Scientist: The target is Wag31, a cell wall synthesis protein from Mycolicibacterium, and the binder is an antibody Fv facing a patch of helices and loops.

Target: MSDGPITADEVRVIRFSRPPVGKRGYREGDVDALVQRILDRLDGTGTLTSQQVREARFNKPDLFKRGYAEDEVDEFLDRVATTLERMDRR

Starting Fv: VH: EVQLVESGGGLVQPGGSLRLSCAASGFTDGLPAIHWVRQAPGKGLEWVAEFISFNSKTYYADSVKGRFTISADTSKNTAYLQMNSLRAEDTAVYYCARPDLSDPKTYKGLGFAYWGQGTLVTVSS VL: DIQMTQSPSSLSASVGDRVTITCRASQSIDIWVAWYQQKPGKAPKLLIYSASTLQSGVPSRFSGSRSGTDFTLTISSLQPEDFATYYCQQLRDVPLTFGQGTKVEIK

Co-folded model of the target and the binder:
């Protein structure tokens, strides 16, 4: 359990639940691509900024596909944005 | 020098309970995630459960939901599997396992680089 | 749940043979597959992760590949220590299901 800055190790093991019945959620591929960019930044090889995380938008899943629960992704991205904001201040 | 050691297996009657432990040592990152995987005699591997330390989330195979509870005490670097309402089909060697987070450059797709020796659970009248 | 259908269930081979084991996923799982070797009485050993990335310390005769939802483990020249049972595992989504296993026996 951690309320502090998110770490690369935490990102490597994160899982997002399926959305509740009746909700579509975010397209898995879109979220997964951003999570990889977050990991790259936390490992020191990427350039992703806090603002880019806050501006991120995700498509709905493809027809007949389940996405990720929006509330869980949003909560995670809020923590990431805060962490990257601290790193961006240098 | 890293090590996972399971304990707590044994013989139990159907409907009984057991608690397995998985003690982790030598890992510089603590215990960020731990899995239980079981193998019935002469059978293949079956993933059972996952515990993720940073948010305390748990995930289970359908075959054990409602009966098994995975937990961890991160101060002791030890995970647990509480097994209730045991059935004959739960007879298996139980392994704890975890990914190596020190080398991989990827989100997802991390295999289980570290395994314990396994502990045998036999559910029999 | 995502099913992993592994084939063959067993095979016999000689030292030096090229061995190929296949897993098919029931749905798209990207590259999120691992391969394991298990010898009797021992825990599984990770060989390949992310479909084709060789785990540190694993001999280069082992390789993995992907074509769509078909994943392949290849042993280019079988050695005496390679007689074991091999499992694939999908890592896309929980439950993190394994294939049924392939037993590789010496001829």

What does the site offer?

Colleague: Hydrophobic side chains such as Val13, Ile14 and Val35 lie among charged ones, including Asp9, Arg12, Arg15, Glu28, Asp32 and Glu72. Binder residues carry HC or LC, for heavy or light chain, numbered sequentially along each; unmarked residues are the target's. All structures here are computed, and the binding outcomes are derived from them, not measured. Each mutant is compared with the template, the best design so far.

Scientist: What are HC lysine 105 to tyrosine and HC threonine 106 to leucine likely to do to binding?

Colleague: Likely diminish it greatly. In CDR-H3, the leucine settles against Val35, Gln36 and Leu39, but position 105 loses its backbone hydrogen bond to Gln36, and HC Leu110 leaves Arg12. The added packing may come at the cost of the loop's fit.

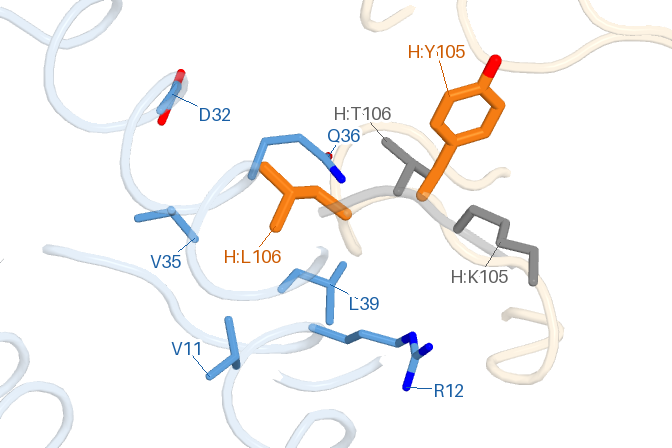
HC lysine 105 to tyrosine and threonine 106 to leucine near Val35, Gln36 and Leu39, with old side chains gray, new ones orange and target residues blue. Only one of the repeated predictions is pictured each time, with dashes for its possible hydrogen bonds; the text goes by what most predictions agree on, which may be fewer bonds.

Scientist: Will HC glutamate 50 to lysine let the binder engage the target more strongly?

Colleague: No, far less strongly, by prediction. This CDR-H2 glutamate lies against Arg15 and forms a salt bridge with it. Lysine would put positive beside positive, which probably explains why the mutant has no reliable placement.

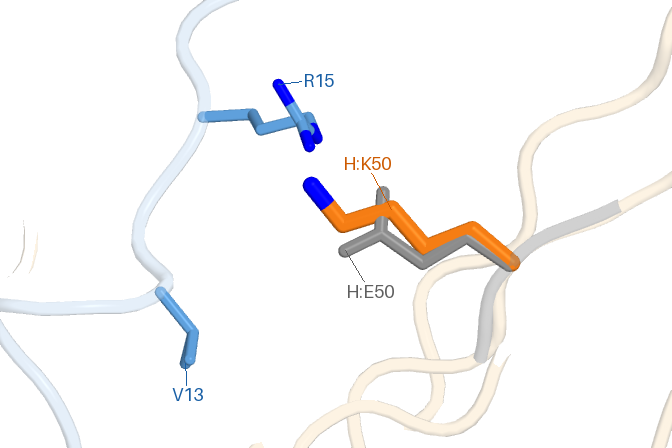
HC glutamate 50 to lysine, overlaid on the template's pose, with Val13 and Arg15.

Scientist: Tell me what HC threonine 106 to leucine alone does to affinity.

Colleague: Lowers it sharply in the prediction. Threonine only grazes Arg12, Gln36 and Leu39, yet with leucine the docking becomes uncertain. The loop may need a small or polar residue here, and this swap could account for the first mutant's drop.

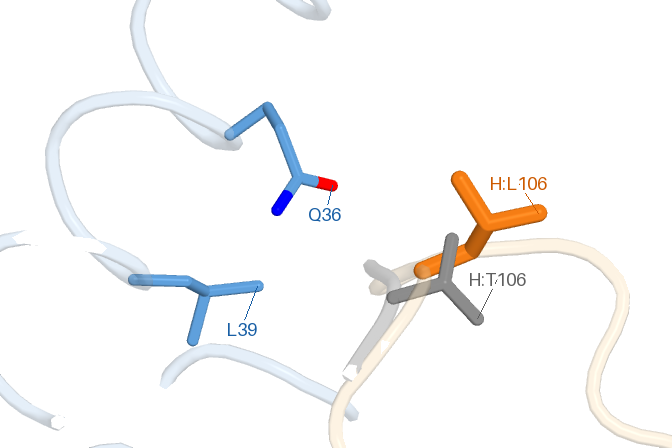
HC threonine 106 to leucine beside Gln36 and Leu39.

Scientist: Which direction does binding move with HC proline 99 to leucine and HC lysine 105 to tyrosine?

Colleague: Downward, as modelled. The tyrosine keeps the backbone bond to Gln36, and the leucine merely brushes Val13. Meanwhile HC Leu110 slips off Arg12 and LC Arg92 stops resting against Glu28. Removing a rigid proline might loosen CDR-H3.

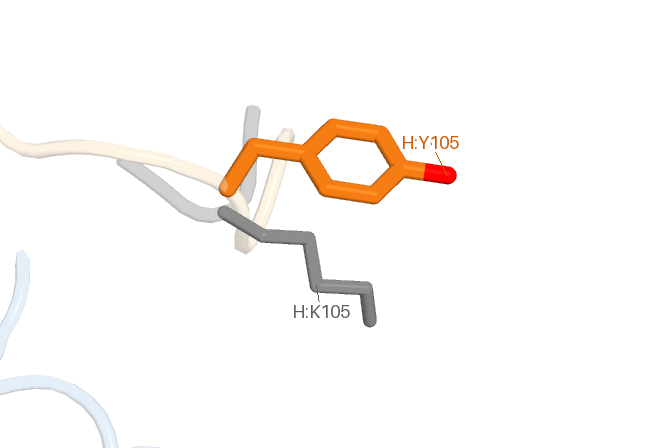
HC lysine 105 to tyrosine, with no target residue near enough to draw.

Scientist: What are HC proline 32 to isoleucine and LC leucine 91 to tyrosine likely to do?

Colleague: Likely diminish binding. The CDR-H1 isoleucine reaches Asp9 and Glu10, and the CDR-L3 tyrosine gains a backbone hydrogen bond to Arg15. HC Phe54 trades Val13 for Ile6, Phe76 and Arg79, while HC Tyr107 loses its hydrogen bond to Asp32. These mixed changes don't clearly explain the decline.

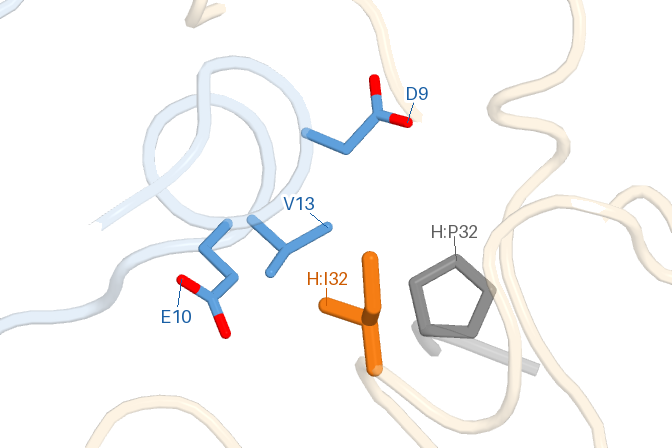
HC proline 32 to isoleucine near Asp9, Glu10 and Val13.

Scientist: Will HC tyrosine 59 to threonine let the binder engage more strongly?

Colleague: Yes, more strongly, the prediction says. The CDR-H2 ring lies against Arg15, whereas threonine makes no lasting contact. Elsewhere, HC Asp29 and HC Pro32 close on Asp9 and HC Phe54 reaches Ile6, though some packing on Val13, Arg12 and Glu28 goes. Less bulk may let the antibody seat differently. This becomes the template.

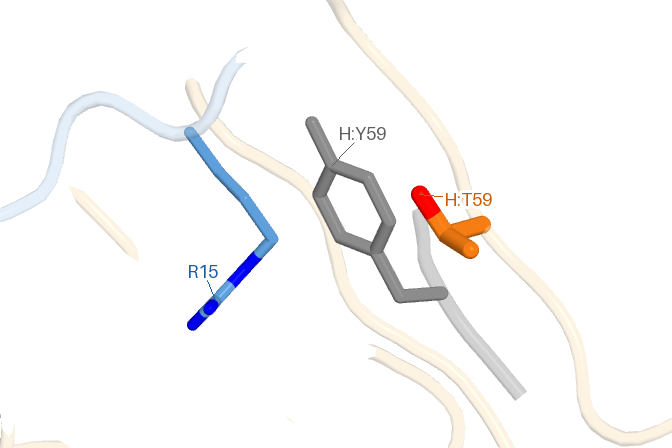
HC tyrosine 59 to threonine beside Arg15.

Scientist: Tell me what HC alanine 33 to tyrosine and HC serine 56 to asparagine do to affinity.

Colleague: They lower predicted affinity greatly, leaving no dependable binding pose. The alanine sits against Val13, while the serine has no steady partner. I suspect the ring lacks room, but the swaps aren't separated.

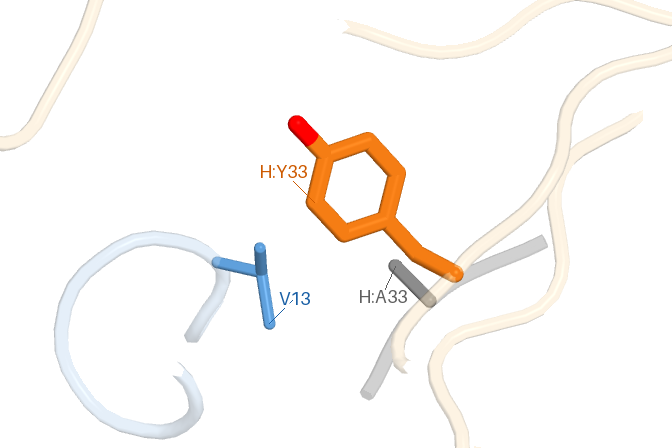
HC alanine 33 to tyrosine next to Val13.

Scientist: Which direction does binding move with HC alanine 33 to leucine and HC leucine 101 to phenylalanine?

Colleague: Steeply downward, as computed. Both still touch Val13, but position 101 in CDR-H3 loses Asp9, as does HC Pro32, and HC Phe54 leaves Ile6 and Phe76. Extra bulk around Val13 may push the neighbouring loops away.

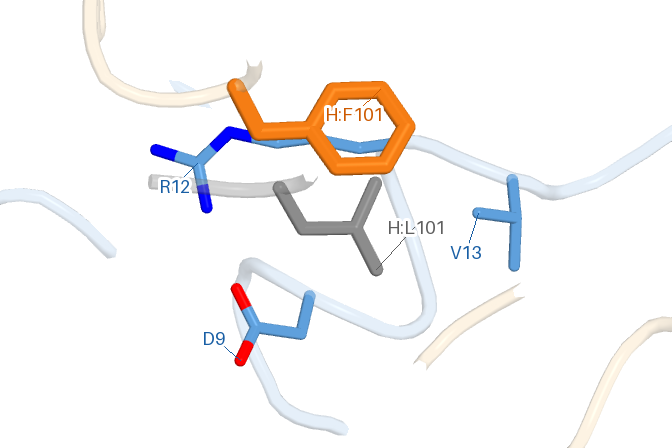
HC leucine 101 to phenylalanine with Asp9, Arg12 and Val13.

Scientist: What are HC proline 32 to valine and HC phenylalanine 54 to tyrosine likely to do?

Colleague: Likely enhance binding. Proline contacts Asp9 and Glu10; valine contacts Asp9 and Val13, a natural hydrophobic partner. Tyrosine keeps the ring's place against Ile6, Ile14, Phe76 and Arg79, and its hydroxyl may suit that partly polar patch. Either could be responsible, and both join the template.

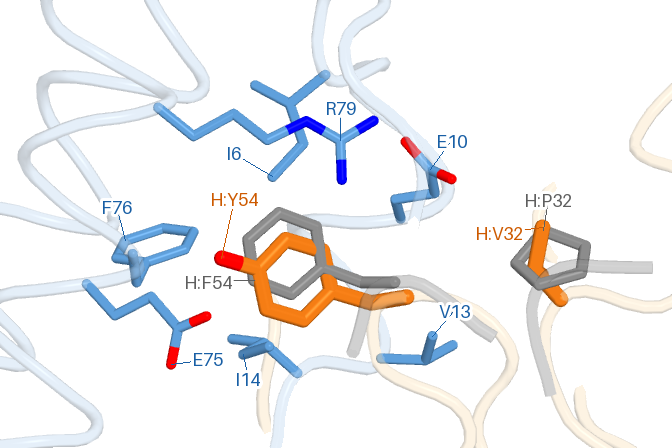
HC proline 32 to valine and phenylalanine 54 to tyrosine among Ile6, Val13, Ile14, Phe76 and Arg79.

Scientist: Will HC valine 32 to phenylalanine and HC lysine 105 to isoleucine let it engage more strongly?

Colleague: No, much less strongly is the expectation, and the complex can't be placed with confidence. The lysine has no steady contact in this template, while the valine nestles against Asp9 and Val13. Crowding by the ring is plausible, though isoleucine might also disturb CDR-H3.

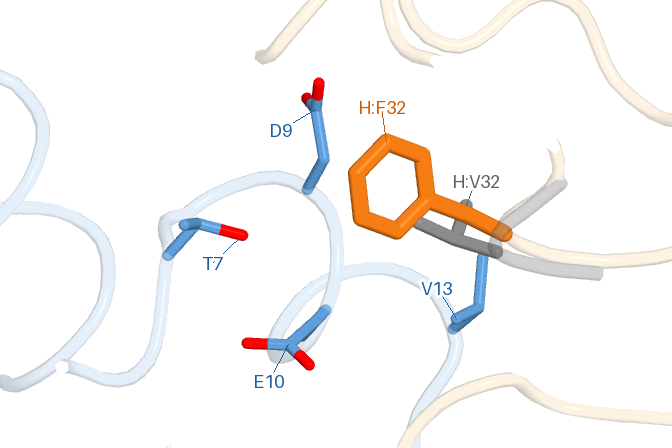
HC valine 32 to phenylalanine near Asp9, Glu10 and Val13.

Scientist: Tell me what HC tyrosine 107 to phenylalanine and HC lysine 108 to glutamate do to affinity.

Colleague: They leave predicted affinity about unchanged. Phenylalanine loses Ile14 and the hydrogen bond to Asp32 but adds Gln36 and Leu39. Glutamate gives up lysine's bonds to Glu28, Asp32 and Tyr68 and puts like charge near Asp32. However, LC Arg92 picks up Asp32 and Tyr68, perhaps compensating. The template stays.

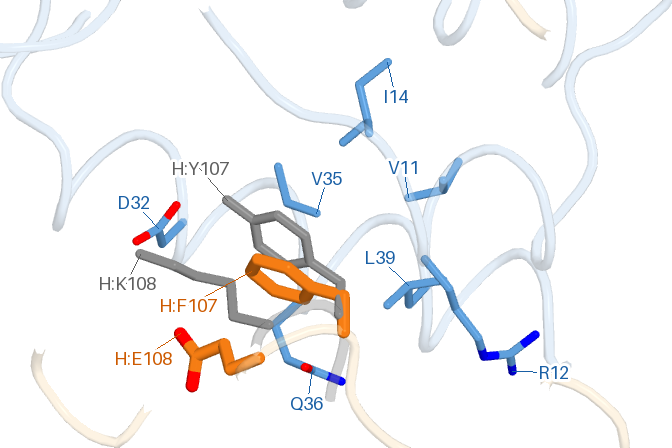
HC tyrosine 107 to phenylalanine and lysine 108 to glutamate around Asp32, Val35, Gln36 and Leu39.

Scientist: Which direction does binding move with HC valine 32 to phenylalanine and HC lysine 108 to tyrosine?

Colleague: Far downward, in the prediction. Tyrosine hydrogen-bonds to Asp32 and Tyr68 but cannot replace the salt bridges. Phenylalanine holds neither Asp9 nor Val13, and HC Leu101 loses Asp9 and Arg12. That again casts suspicion on a ring at HC 32, without isolating it.

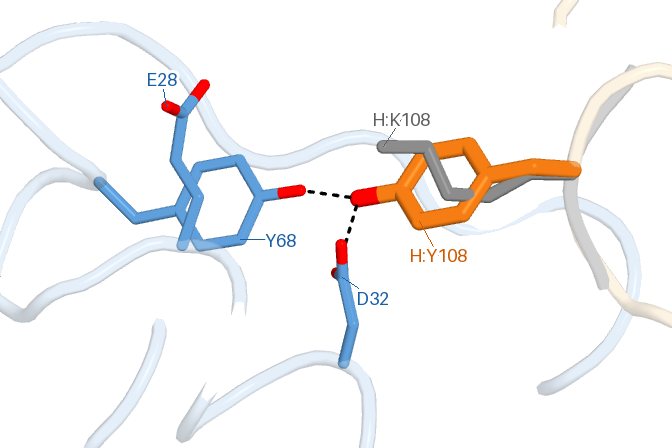
HC lysine 108 to tyrosine with Glu28, Asp32 and Tyr68.

Scientist: What are HC lysine 108 to tyrosine and LC arginine 92 to glutamine likely to do?

Colleague: Likely diminish binding severely. Both original residues form salt bridges with Glu28. Now the tyrosine only skims Ile14, and the glutamine skims Arg15 and Arg18. Neither engages the acidic patch, so the earlier compensation seems unavailable.

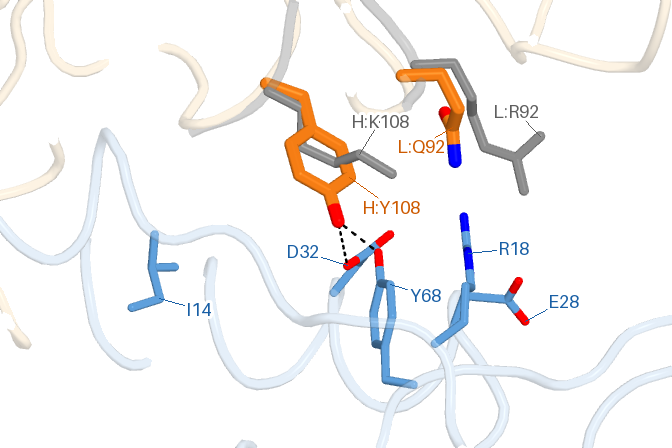
HC lysine 108 to tyrosine and LC arginine 92 to glutamine near Arg18, Glu28 and Asp32.

Scientist: Will HC lysine 57 to serine and LC leucine 91 to arginine let it engage more strongly?

Colleague: No, far less strongly, as modelled. Serine loses the CDR-H2 lysine's hydrogen bond to Ser17 and salt bridge to Glu72. Arginine brings positive charge near Arg15, against which HC Glu50 and LC Val94 no longer pack. Either change could hurt.

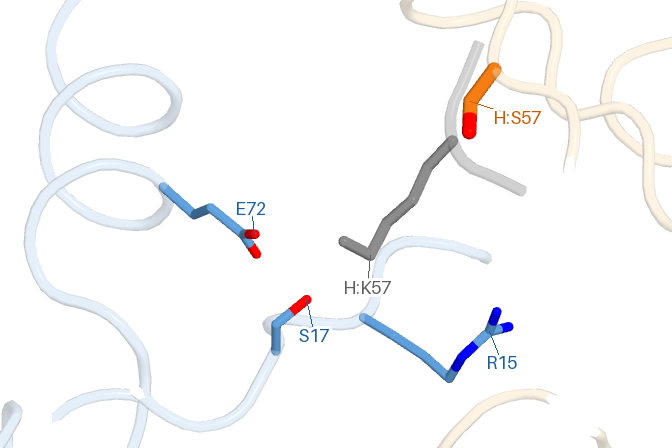
HC lysine 57 to serine with Arg15, Ser17 and Glu72.

Scientist: Tell me what HC proline 99 to leucine alone does to affinity.

Colleague: Lowers it, by prediction. Either residue hardly reaches Val13, but HC Tyr107 loses Arg12 and HC Lys108 loses its salt bridge to Glu28. Those effects farther along CDR-H3 suggest that proline helps shape the loop.

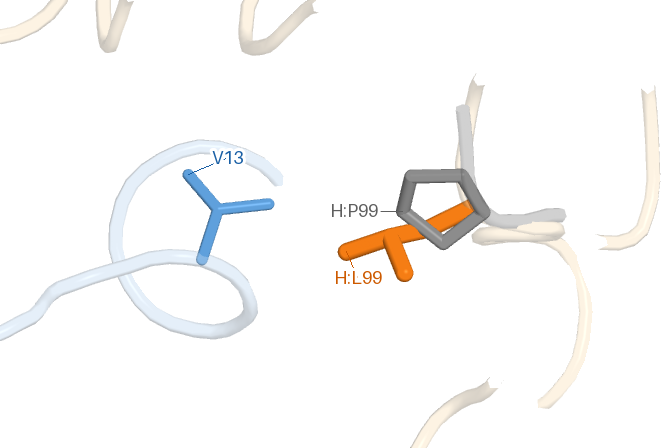
HC proline 99 to leucine near Val13.

Scientist: Which direction does binding move with HC leucine 101 to valine and LC arginine 92 to tyrosine?

Colleague: Upward, as computed. The smaller valine keeps Asp9 and Arg12 while releasing Val13. Tyrosine replaces the Glu28 salt bridge with a hydrogen bond and packing, and removes a positive charge near Arg18. Less repulsion or less crowding could explain the gain. Both enter the template.

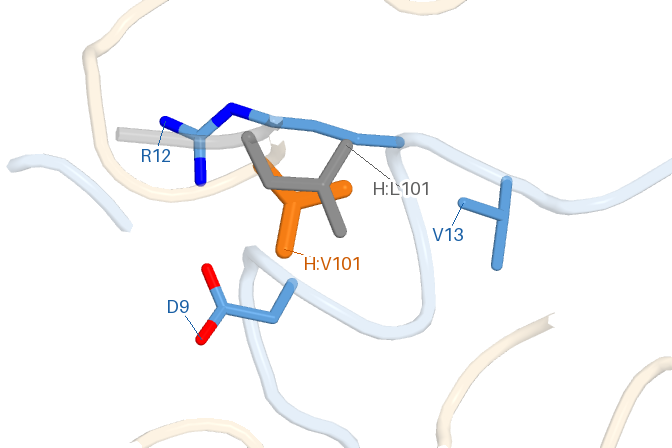
HC leucine 101 to valine with Asp9, Arg12 and Val13.

Scientist: What are HC aspartate 29 to tyrosine and HC valine 101 to tryptophan likely to do?

Colleague: Likely diminish binding greatly. The CDR-H1 tyrosine removes a like-charge pairing with Asp9 but also loses that contact. Tryptophan hydrogen-bonds to Asp9, makes a backbone bond with Arg12 and reaches Val13. The contacts look favorable and don't explain so large a drop.

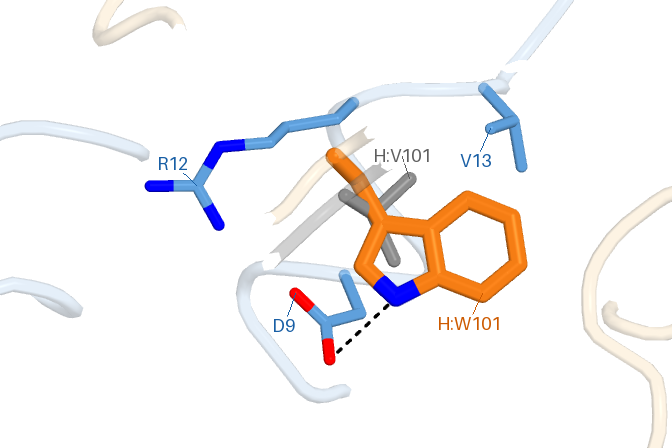
HC valine 101 to tryptophan with Asp9, Arg12 and Val13.

Scientist: Which design comes out best?

Colleague: The one carrying HC Val32, HC Tyr54, HC Thr59, HC Val101 and LC Tyr92. It is predicted to bind far better than the start, with a confidently modelled interface.

Final Fv: VH: EVQLVESGGGLVQPGGSLRLSCAASGFTDGLVAIHWVRQAPGKGLEWVAEFISYNSKTTYADSVKGRFTISADTSKNTAYLQMNSLRAEDTAVYYCARPDVSDPKTYKGLGFAYWGQGTLVTVSS VL: DIQMTQSPSSLSASVGDRVTITCRASQSIDIWVAWYQQKPGKAPKLLIYSASTLQSGVPSRFSGSRSGTDFTLTISSLQPEDFATYYCQQLYDVPLTFGQGTKVEIK

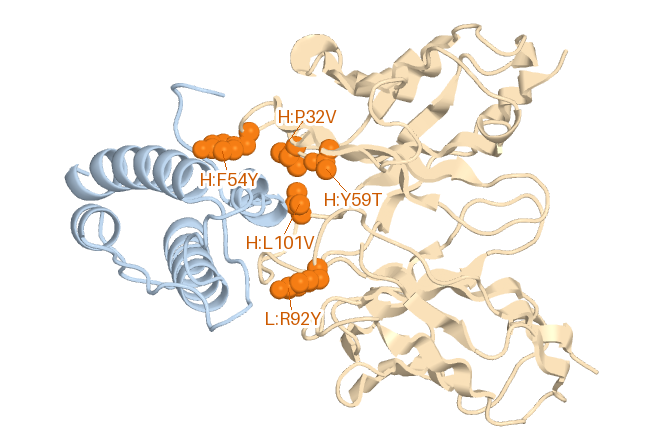
The final complex, with the target pale blue, the binder pale orange and side chains that differ from the start as orange spheres.

Scientist: So what does this target want from a binder?

Colleague: The predictions favor compact hydrophobic residues at HC 32, 33 and 101 around Asp9, Arg12 and Val13, and an aromatic ring at HC 54 against Ile6, Ile14 and Phe76. Another ring, at HC 107, covers Val35.

They also favor matched charges: HC Glu50 with Arg15, HC Lys57 with Glu72, and LC Asp93 with Arg18. The Glu28 and Asp32 patch seems to need a partner, supplied here by HC Lys108 and LC Tyr92, though the lysine can go in a mutant where LC Arg92 steps in. HC Thr59 is preferred to tyrosine, and HC Pro99 and HC Thr106 to leucine, despite making little contact.

They disfavor positive charge beside Arg15, abandoning the acidic patch, and bulky rings around Val13, although those rings always appear with a second swap.